# Designing a minibinder for an alphaproteobacterial DUF35 domain-containing protein

Target sequence: MAESSAAMREFAGRIRRGGFDLQRCAECGALLWPPRDACASCWSERLLWAPVSAAGTAIAATALHAPLDAFFRAHAPWRIGSVRLDEGPVVYAHFSRDVVEGGAVRMEARIDFAGRAVLIALAPDGGRLEDDGDLADLISQGGGNNERS

Starting binder: RRLRDGDSERFTVALETNGRFFDAEIEYSPDGSDHVKITIELDDGTVYEFDVPYEEVEQFPPDYDDDDDFSEEELEDAVEFVGAILIKEVLRNQ

The predicted pose of the binder on its target:
Amino acid sequence: MAESSAAMREFAGRIRRGGFDLQRCAECGALLWPPRDACASCWSERLLWAPVSAAGTAIAATALHAPLDAFFRAHAPWRIGSVRLDEGPVVYAHFSRDVVEGGAVRMEARIDFAGRAVLIALAPDGGRLEDDGDLADLISQGGGNNERS
Amino acid sequence: RRLRDGDSERFTVALETNGRFFDAEIEYSPDGSDHVKITIELDDGTVYEFDVPYEEVEQFPPDYDDDDDFSEEELEDAVEFVGAILIKEVLRNQ
């Protein structure tokens, strides 16, 4: 497993424990995305995982009408975009249908059906993630072999 | 395994913004061991270039095989998502 995968694996592990944590550089204080082994600003390797506010603003919102991947094509149009987190970083995310470009969002980090860590943006006073059928399908199998029956 | 040295791939993305559909051309190629260079050409010939970490690209399509490598097909799918967002960001600023 490559070194970059170790940081992403740690991010995924924190998601499974219910966290929304990002890396913050202990030297310069930068909040970092995506997960990495060294600070992009000052090259320090002293990166600390810390909980961050899930609040942000949708910057760019778009939809893929003919995605190449079969799962997303079956759920097209598939909404995605960029979010500026209140604490600074810009991240990419899957968007619920209630998210409006320029509007406030609430972020969730989840494990998708293939076991990968994904970021999801929701309207802050909108429905739950599970109320969006496309997003529910995205995460429906990512939990592994739990008590679900 | 990621793209080989010297390789590049190109495809068209169909997007909707502000109620209008348009196409853009995306070309991508390796940029060192850790990044993908993504080049986007809009309908009017304007070209943008981005240097994107593989970790950021890897987040979008599901990884059905947890063996640390993207296939060329999986990478193309991931670049489609990231490219669409990048295109929308440049168009939003116009």

All structures and binding effects described here are computed, not measured.

## Mutant 1

Binder L86 grazes target Y92, while binder K88 touches target A60, A61 and T62 and forms a salt bridge with E101. Which way does affinity move with L86→A + K88→E?

Prediction: It stays about level, so the starting design remains the current lead. A86 has no steady contact, and E88 packs on the same strand but puts a like charge near target E101. The salt bridge seems dispensable.

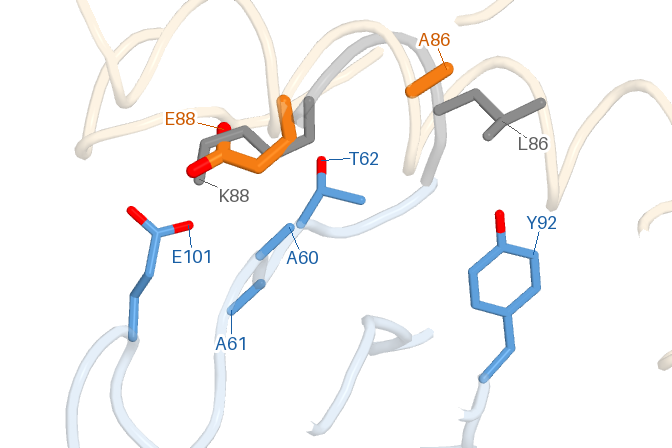
L86→A + K88→E near target A60, T62, Y92 and E101, with old side chains gray, new ones orange and target residues blue. Throughout, dashed lines are the polar contacts of just the one model drawn; only those that persist from model to model count as bonds in the text.

## Mutant 2

In the binder's second helix, E76 touches target L68 and A84 touches target L64. What is the expected effect of E76→Q + A84→L?

Prediction: Diminished binding. Q76 keeps its contact and L84 adds target T62, but binder E16 loses its hydrogen bond to T62. The bulkier leucine may crowd this edge.

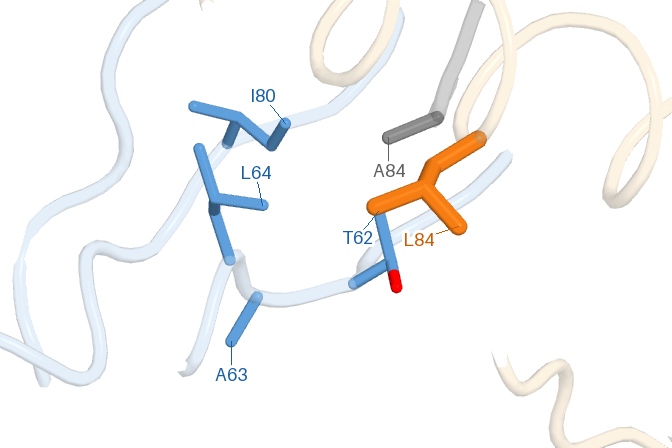
A84→L beside target T62, L64 and I80.

## Mutant 3

Binder loop residue P62 rests on target F72 and F113, and binder F81 sits among target L64, F72, W78 and I80. What is the binding consequence of P62→K + F81→L?

Prediction: Essentially unaltered binding. K62 keeps F113, and L81 loses only W78. Leucine appears to be enough for this hydrophobic patch.

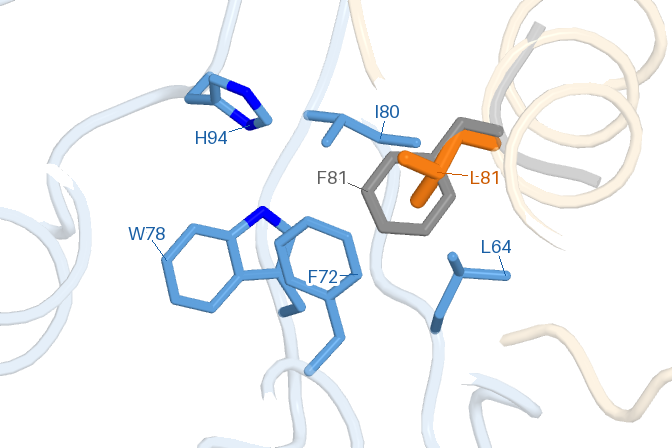
F81→L among target L64, F72, W78 and I80.

## Mutant 4

Binder P62 contacts target F72 and F113, while binder I85 lies across target I80, G81, S82 and Y92. How does P62→I + I85→T affect the favourability of binding?

Prediction: It goes down. I62 moves to target M8, and T85 loses target I80. Smaller, more polar threonine probably covers this strand surface poorly, though either mutation could be responsible.

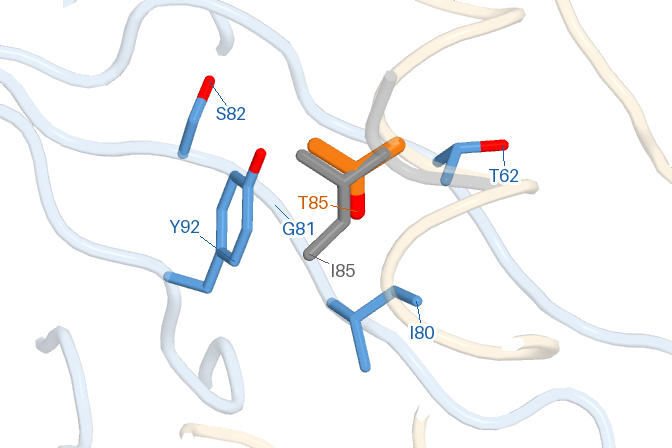
I85→T facing target I80, G81, S82 and Y92.

## Mutant 5

Binder D68 only brushes target A2, whereas binder F81 occupies the hydrophobic patch. In which direction does D68→I + F81→T move affinity?

Prediction: Downward. I68 finds no steady partner, and T81 keeps target L64 and I80 but loses F72 and W78. Threonine is probably too short and polar here.

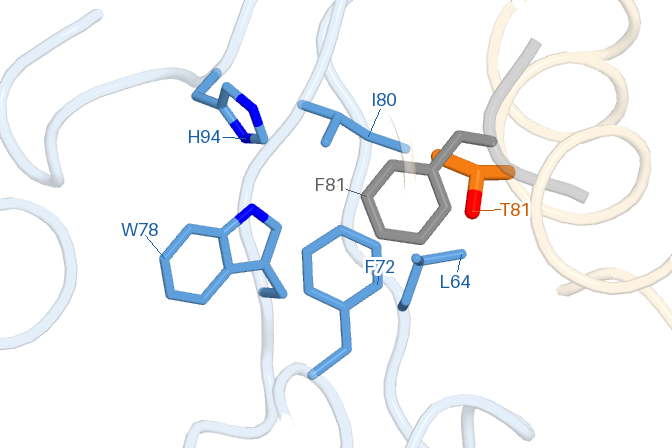
F81→T near target L64, F72, W78 and I80.

## Mutant 6

Binder E16 has a backbone hydrogen bond to target T62 and touches H65, and binder F70 lies against target R116. What should E16→Q + F70→L do to binding?

Prediction: Little or nothing. Neither new residue holds a steady contact, suggesting that the old ones contribute little.

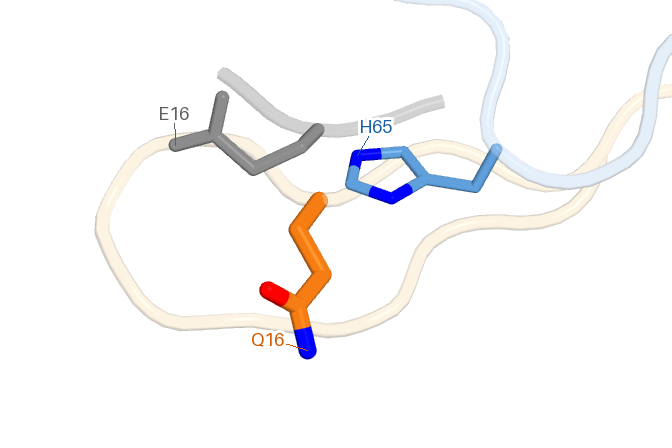
E16→Q beside target H65.

## Mutant 7

Binder E80 touches target L64, P67 and L68, hydrogen-bonding to the L68 backbone, and neighbouring F81 fills the hydrophobic patch. How does E80→M + F81→W fare?

Prediction: Binding is about the same. The pose shifts, M80 keeps only packing on L68, and W81 adds target H94. The patch seems to accept a larger ring, although gains and losses could be cancelling.

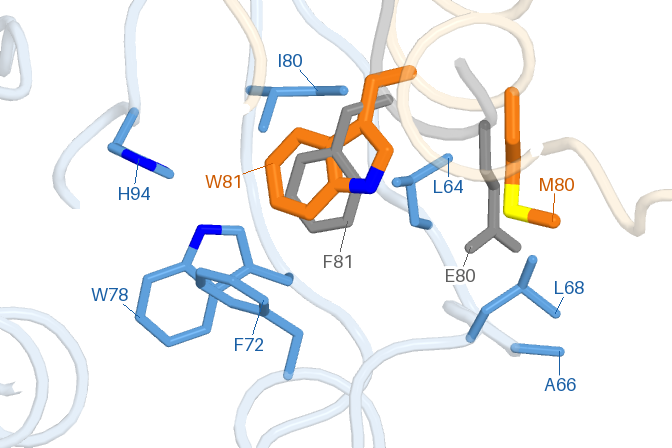
E80→M + F81→W near target L64, L68, F72, W78 and H94.

## Mutant 8

Binder T17 has no steady target contact, and Q59, in the binder's first helix, touches target W33. What does T17→V + Q59→M do to the favourability of binding?

Prediction: It goes up, and this mutant becomes the current lead. V17 makes no steady contact, but M59 reaches target M8, W33, A117, V118 and L119. Flexible, nonpolar methionine suits this greasy pocket and is the likelier cause.

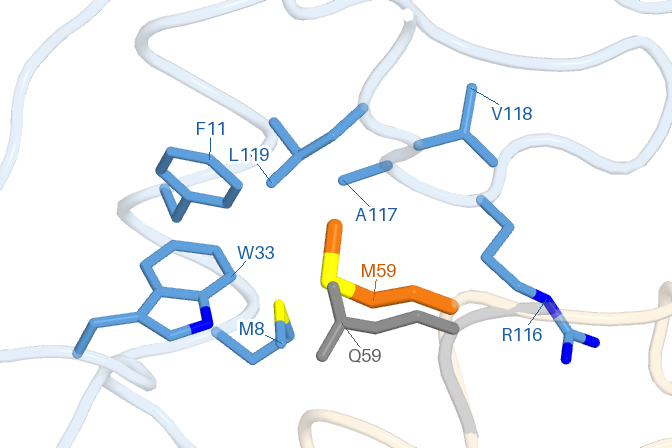
Q59→M among target M8, W33, A117, V118 and L119.

## Mutant 9

In the current lead, binder L15 grazes target T62 and A63, and binder F81 contacts target L64, F72 and I80. Where does affinity go with L15→F + F81→Q?

Prediction: Downward. F15 remains marginal, while Q81 retains only I80. A polar amide is probably a poor match for the patch.

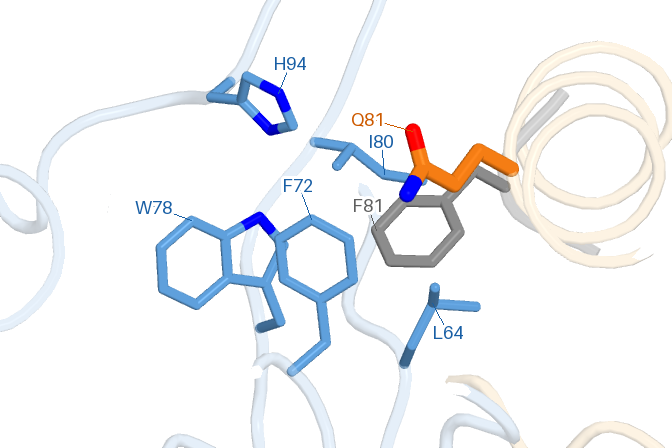
F81→Q near target L64, F72 and I80.

## Mutant 10

Binder P62 touches target F72 and F113. Binder K88 meets target A60, A61 and T62 and pairs with E101. What effect is expected from P62→I + K88→A?

Prediction: Enhanced binding, making this the current lead. In a shifted pose, I62 packs on target M8 and A117, A88 touches only T62, and binder A14 gains a backbone hydrogen bond with target H65. Neither mutation is isolated, but this success with P62→I points toward I85→T as the problem in mutant 4.

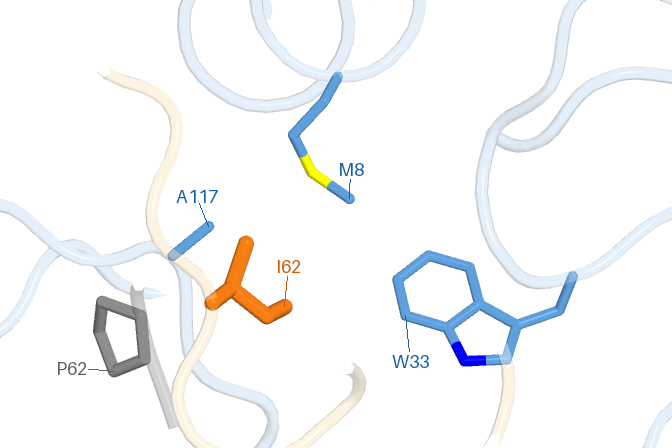
P62→I near target M8, W33 and A117, with the old binder laid onto the new pose.

## Mutant 11

Binder E16 now hydrogen-bonds to target T62, A63 and H65, and binder F81 still meets target L64, F72 and I80. What follows for binding from E16→R + F81→H?

Prediction: Reduced binding. R16 keeps the backbone bonds but loses the hydrogen bond to H65, while H81 keeps phenylalanine's partners. The lost bond or histidine's greater polarity could explain the drop.

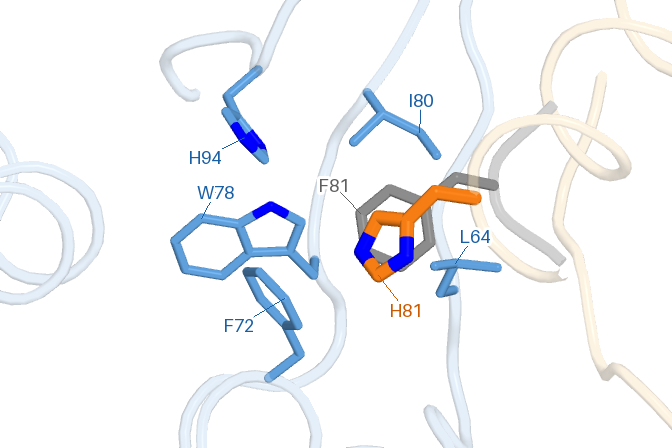
F81→H among target L64, F72 and I80.

## Mutant 12

Binder strand residue A14 pairs backbone to backbone with target H65, and binder F81 sits in its patch. How does the favourability of binding respond to A14→P + F81→I?

Prediction: It falls sharply. P14 loses the hydrogen bond, and I81 loses target L64. Proline lacks a backbone NH and may distort the strand, while β-branched isoleucine may fit the patch less well than leucine does.

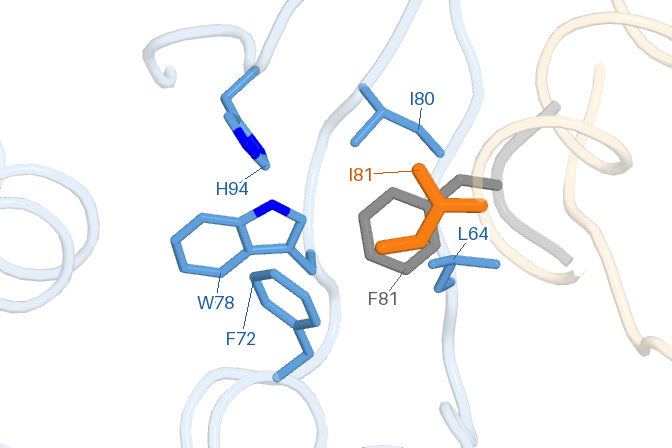
F81→I near target L64, F72 and I80.

## Mutant 13

Binder I62 touches target M8 and A117, and binder I85 covers target I80, G81, S82 and Y92. Which way does I62→V + I85→W move affinity?

Prediction: Steeply downward. V62 has no steady contact, W85 keeps only G81 and Y92, and binder F60 loses target A93 and H94. Tryptophan may be too bulky to lie close against these strands.

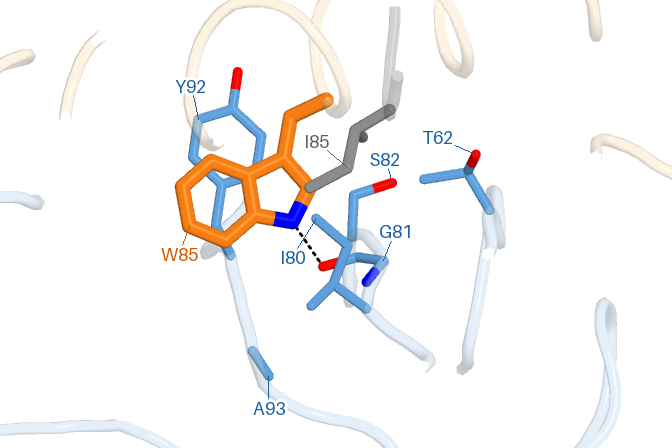
I85→W facing target I80, G81, S82 and Y92.

## Mutant 14

In the binder's loops, N18 grazes target E101 and F70 now lacks a steady contact. What is N18→D + F70→L expected to do?

Prediction: Enhance binding, so this mutant becomes the current lead. D18 has no steady partner and L70 only brushes target R116, which does not explain the gain. The pose shifts, giving up backbone bonds at binder A14 and E16 while restoring contacts from binder P53, E55 and E56 to target P34, M8 and W33, respectively.

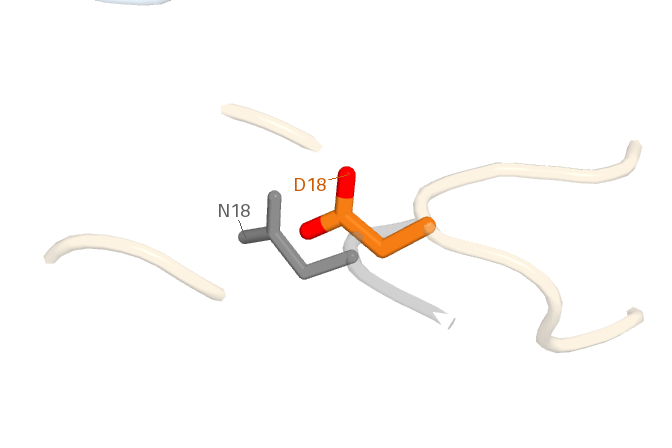
N18→D, with the old binder laid onto the new pose and no target residue close enough to draw.

## Mutant 15

Binder E56 hydrogen-bonds to target W33 and packs on W33, P34 and Y92, while binder L75 has no steady contact. What is the consequence of E56→R + L75→V?

Prediction: Reduced binding. V75 adds no contact, and R56 keeps the packing but trades the W33 bond for one to the target V90 backbone. The pose shifts, perhaps because arginine cannot accept tryptophan's hydrogen bond.

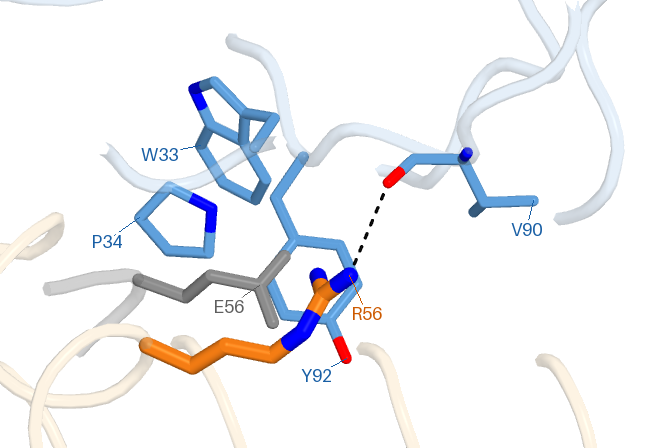
E56→R among target W33, P34, V90 and Y92.

## Mutant 16

Binder P53 rests on target P34, near binder E56 and its bond to target W33. How is the favourability of binding affected by P53→D + E56→W?

Prediction: It drops greatly, even though D53 gains a salt bridge with target R36 and W56 adds packing on target V91. The W33 bond disappears and binder M59 loses target A117, suggesting that the large ring unsettles the first helix.

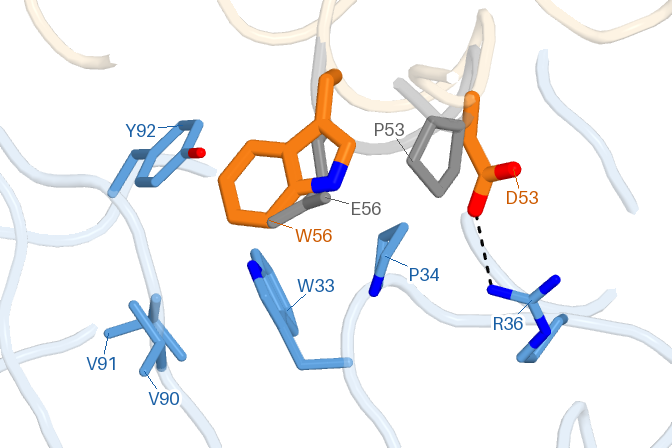
P53→D + E56→W near target W33, P34, R36 and Y92.

## Mutant 17

Binder P53 and E56 both touch target P34, with E56 also meeting W33 and Y92. In which direction does affinity move with P53→Y + E56→F?

Prediction: Downward. The pose shifts, Y53 has no steady contact, and F56 keeps only Y92. Again, a hydrogen-bond acceptor seems to suit position 56 better.

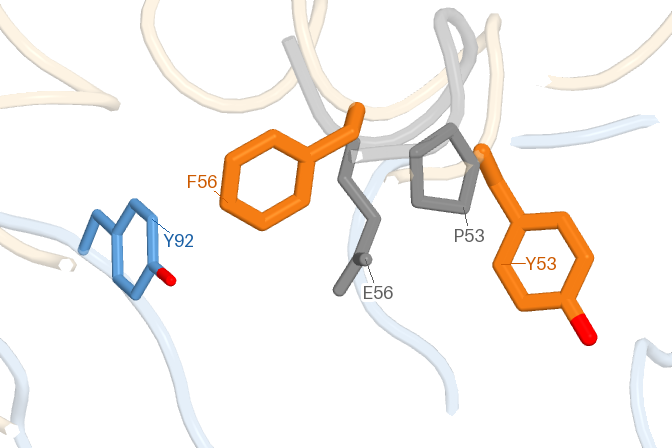
P53→Y + E56→F near target Y92, with the old binder laid onto the new pose.

## The best design

Mutant 14 is the best overall, carrying T17→V + N18→D + Q59→M + P62→I + F70→L + K88→A. It is predicted to bind far better than the start, with a confidently modelled interface.

Final binder: RRLRDGDSERFTVALEVDGRFFDAEIEYSPDGSDHVKITIELDDGTVYEFDVPYEEVEMFPIDYDDDDDLSEEELEDAVEFVGAILIAEVLRNQ

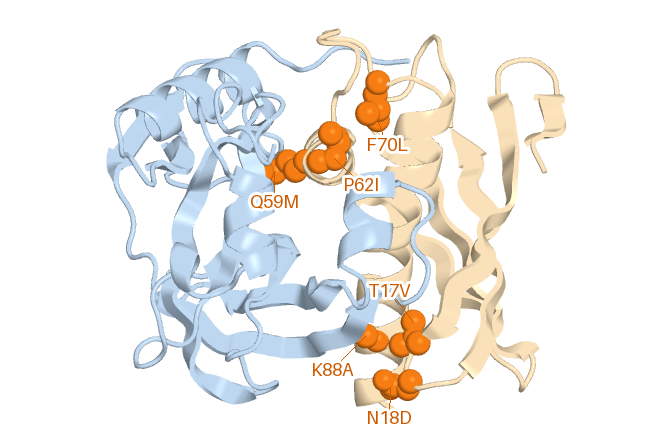
The final complex, with the target pale blue, the binder pale orange and side chains that differ from the start as orange spheres.

## What this target wants

The predictions favor a hydrophobic core on the binder's two helices: methionine at 59 for the pocket by target W33 and V118, F60 against target Y92 and H94, and isoleucine at 85 across target I80 and Y92. Binder position 81, facing target L64, F72 and I80, suits phenylalanine and tolerates leucine or tryptophan. Nonpolar I62 in the binder's loop ends up against target F72 and F113.

At the rim, the predictions favor glutamate at binder 56, bonded to target W33. Alanine suffices at binder 88, with binder R92 pairing with target E101 in the final model.

Mutations always come in pairs here, so individual blame is uncertain. Still, the predictions argue against polar or β-branched residues at binder 81, threonine or tryptophan at 85, leucine at 84, proline at 14, and arginine or aromatics at 56.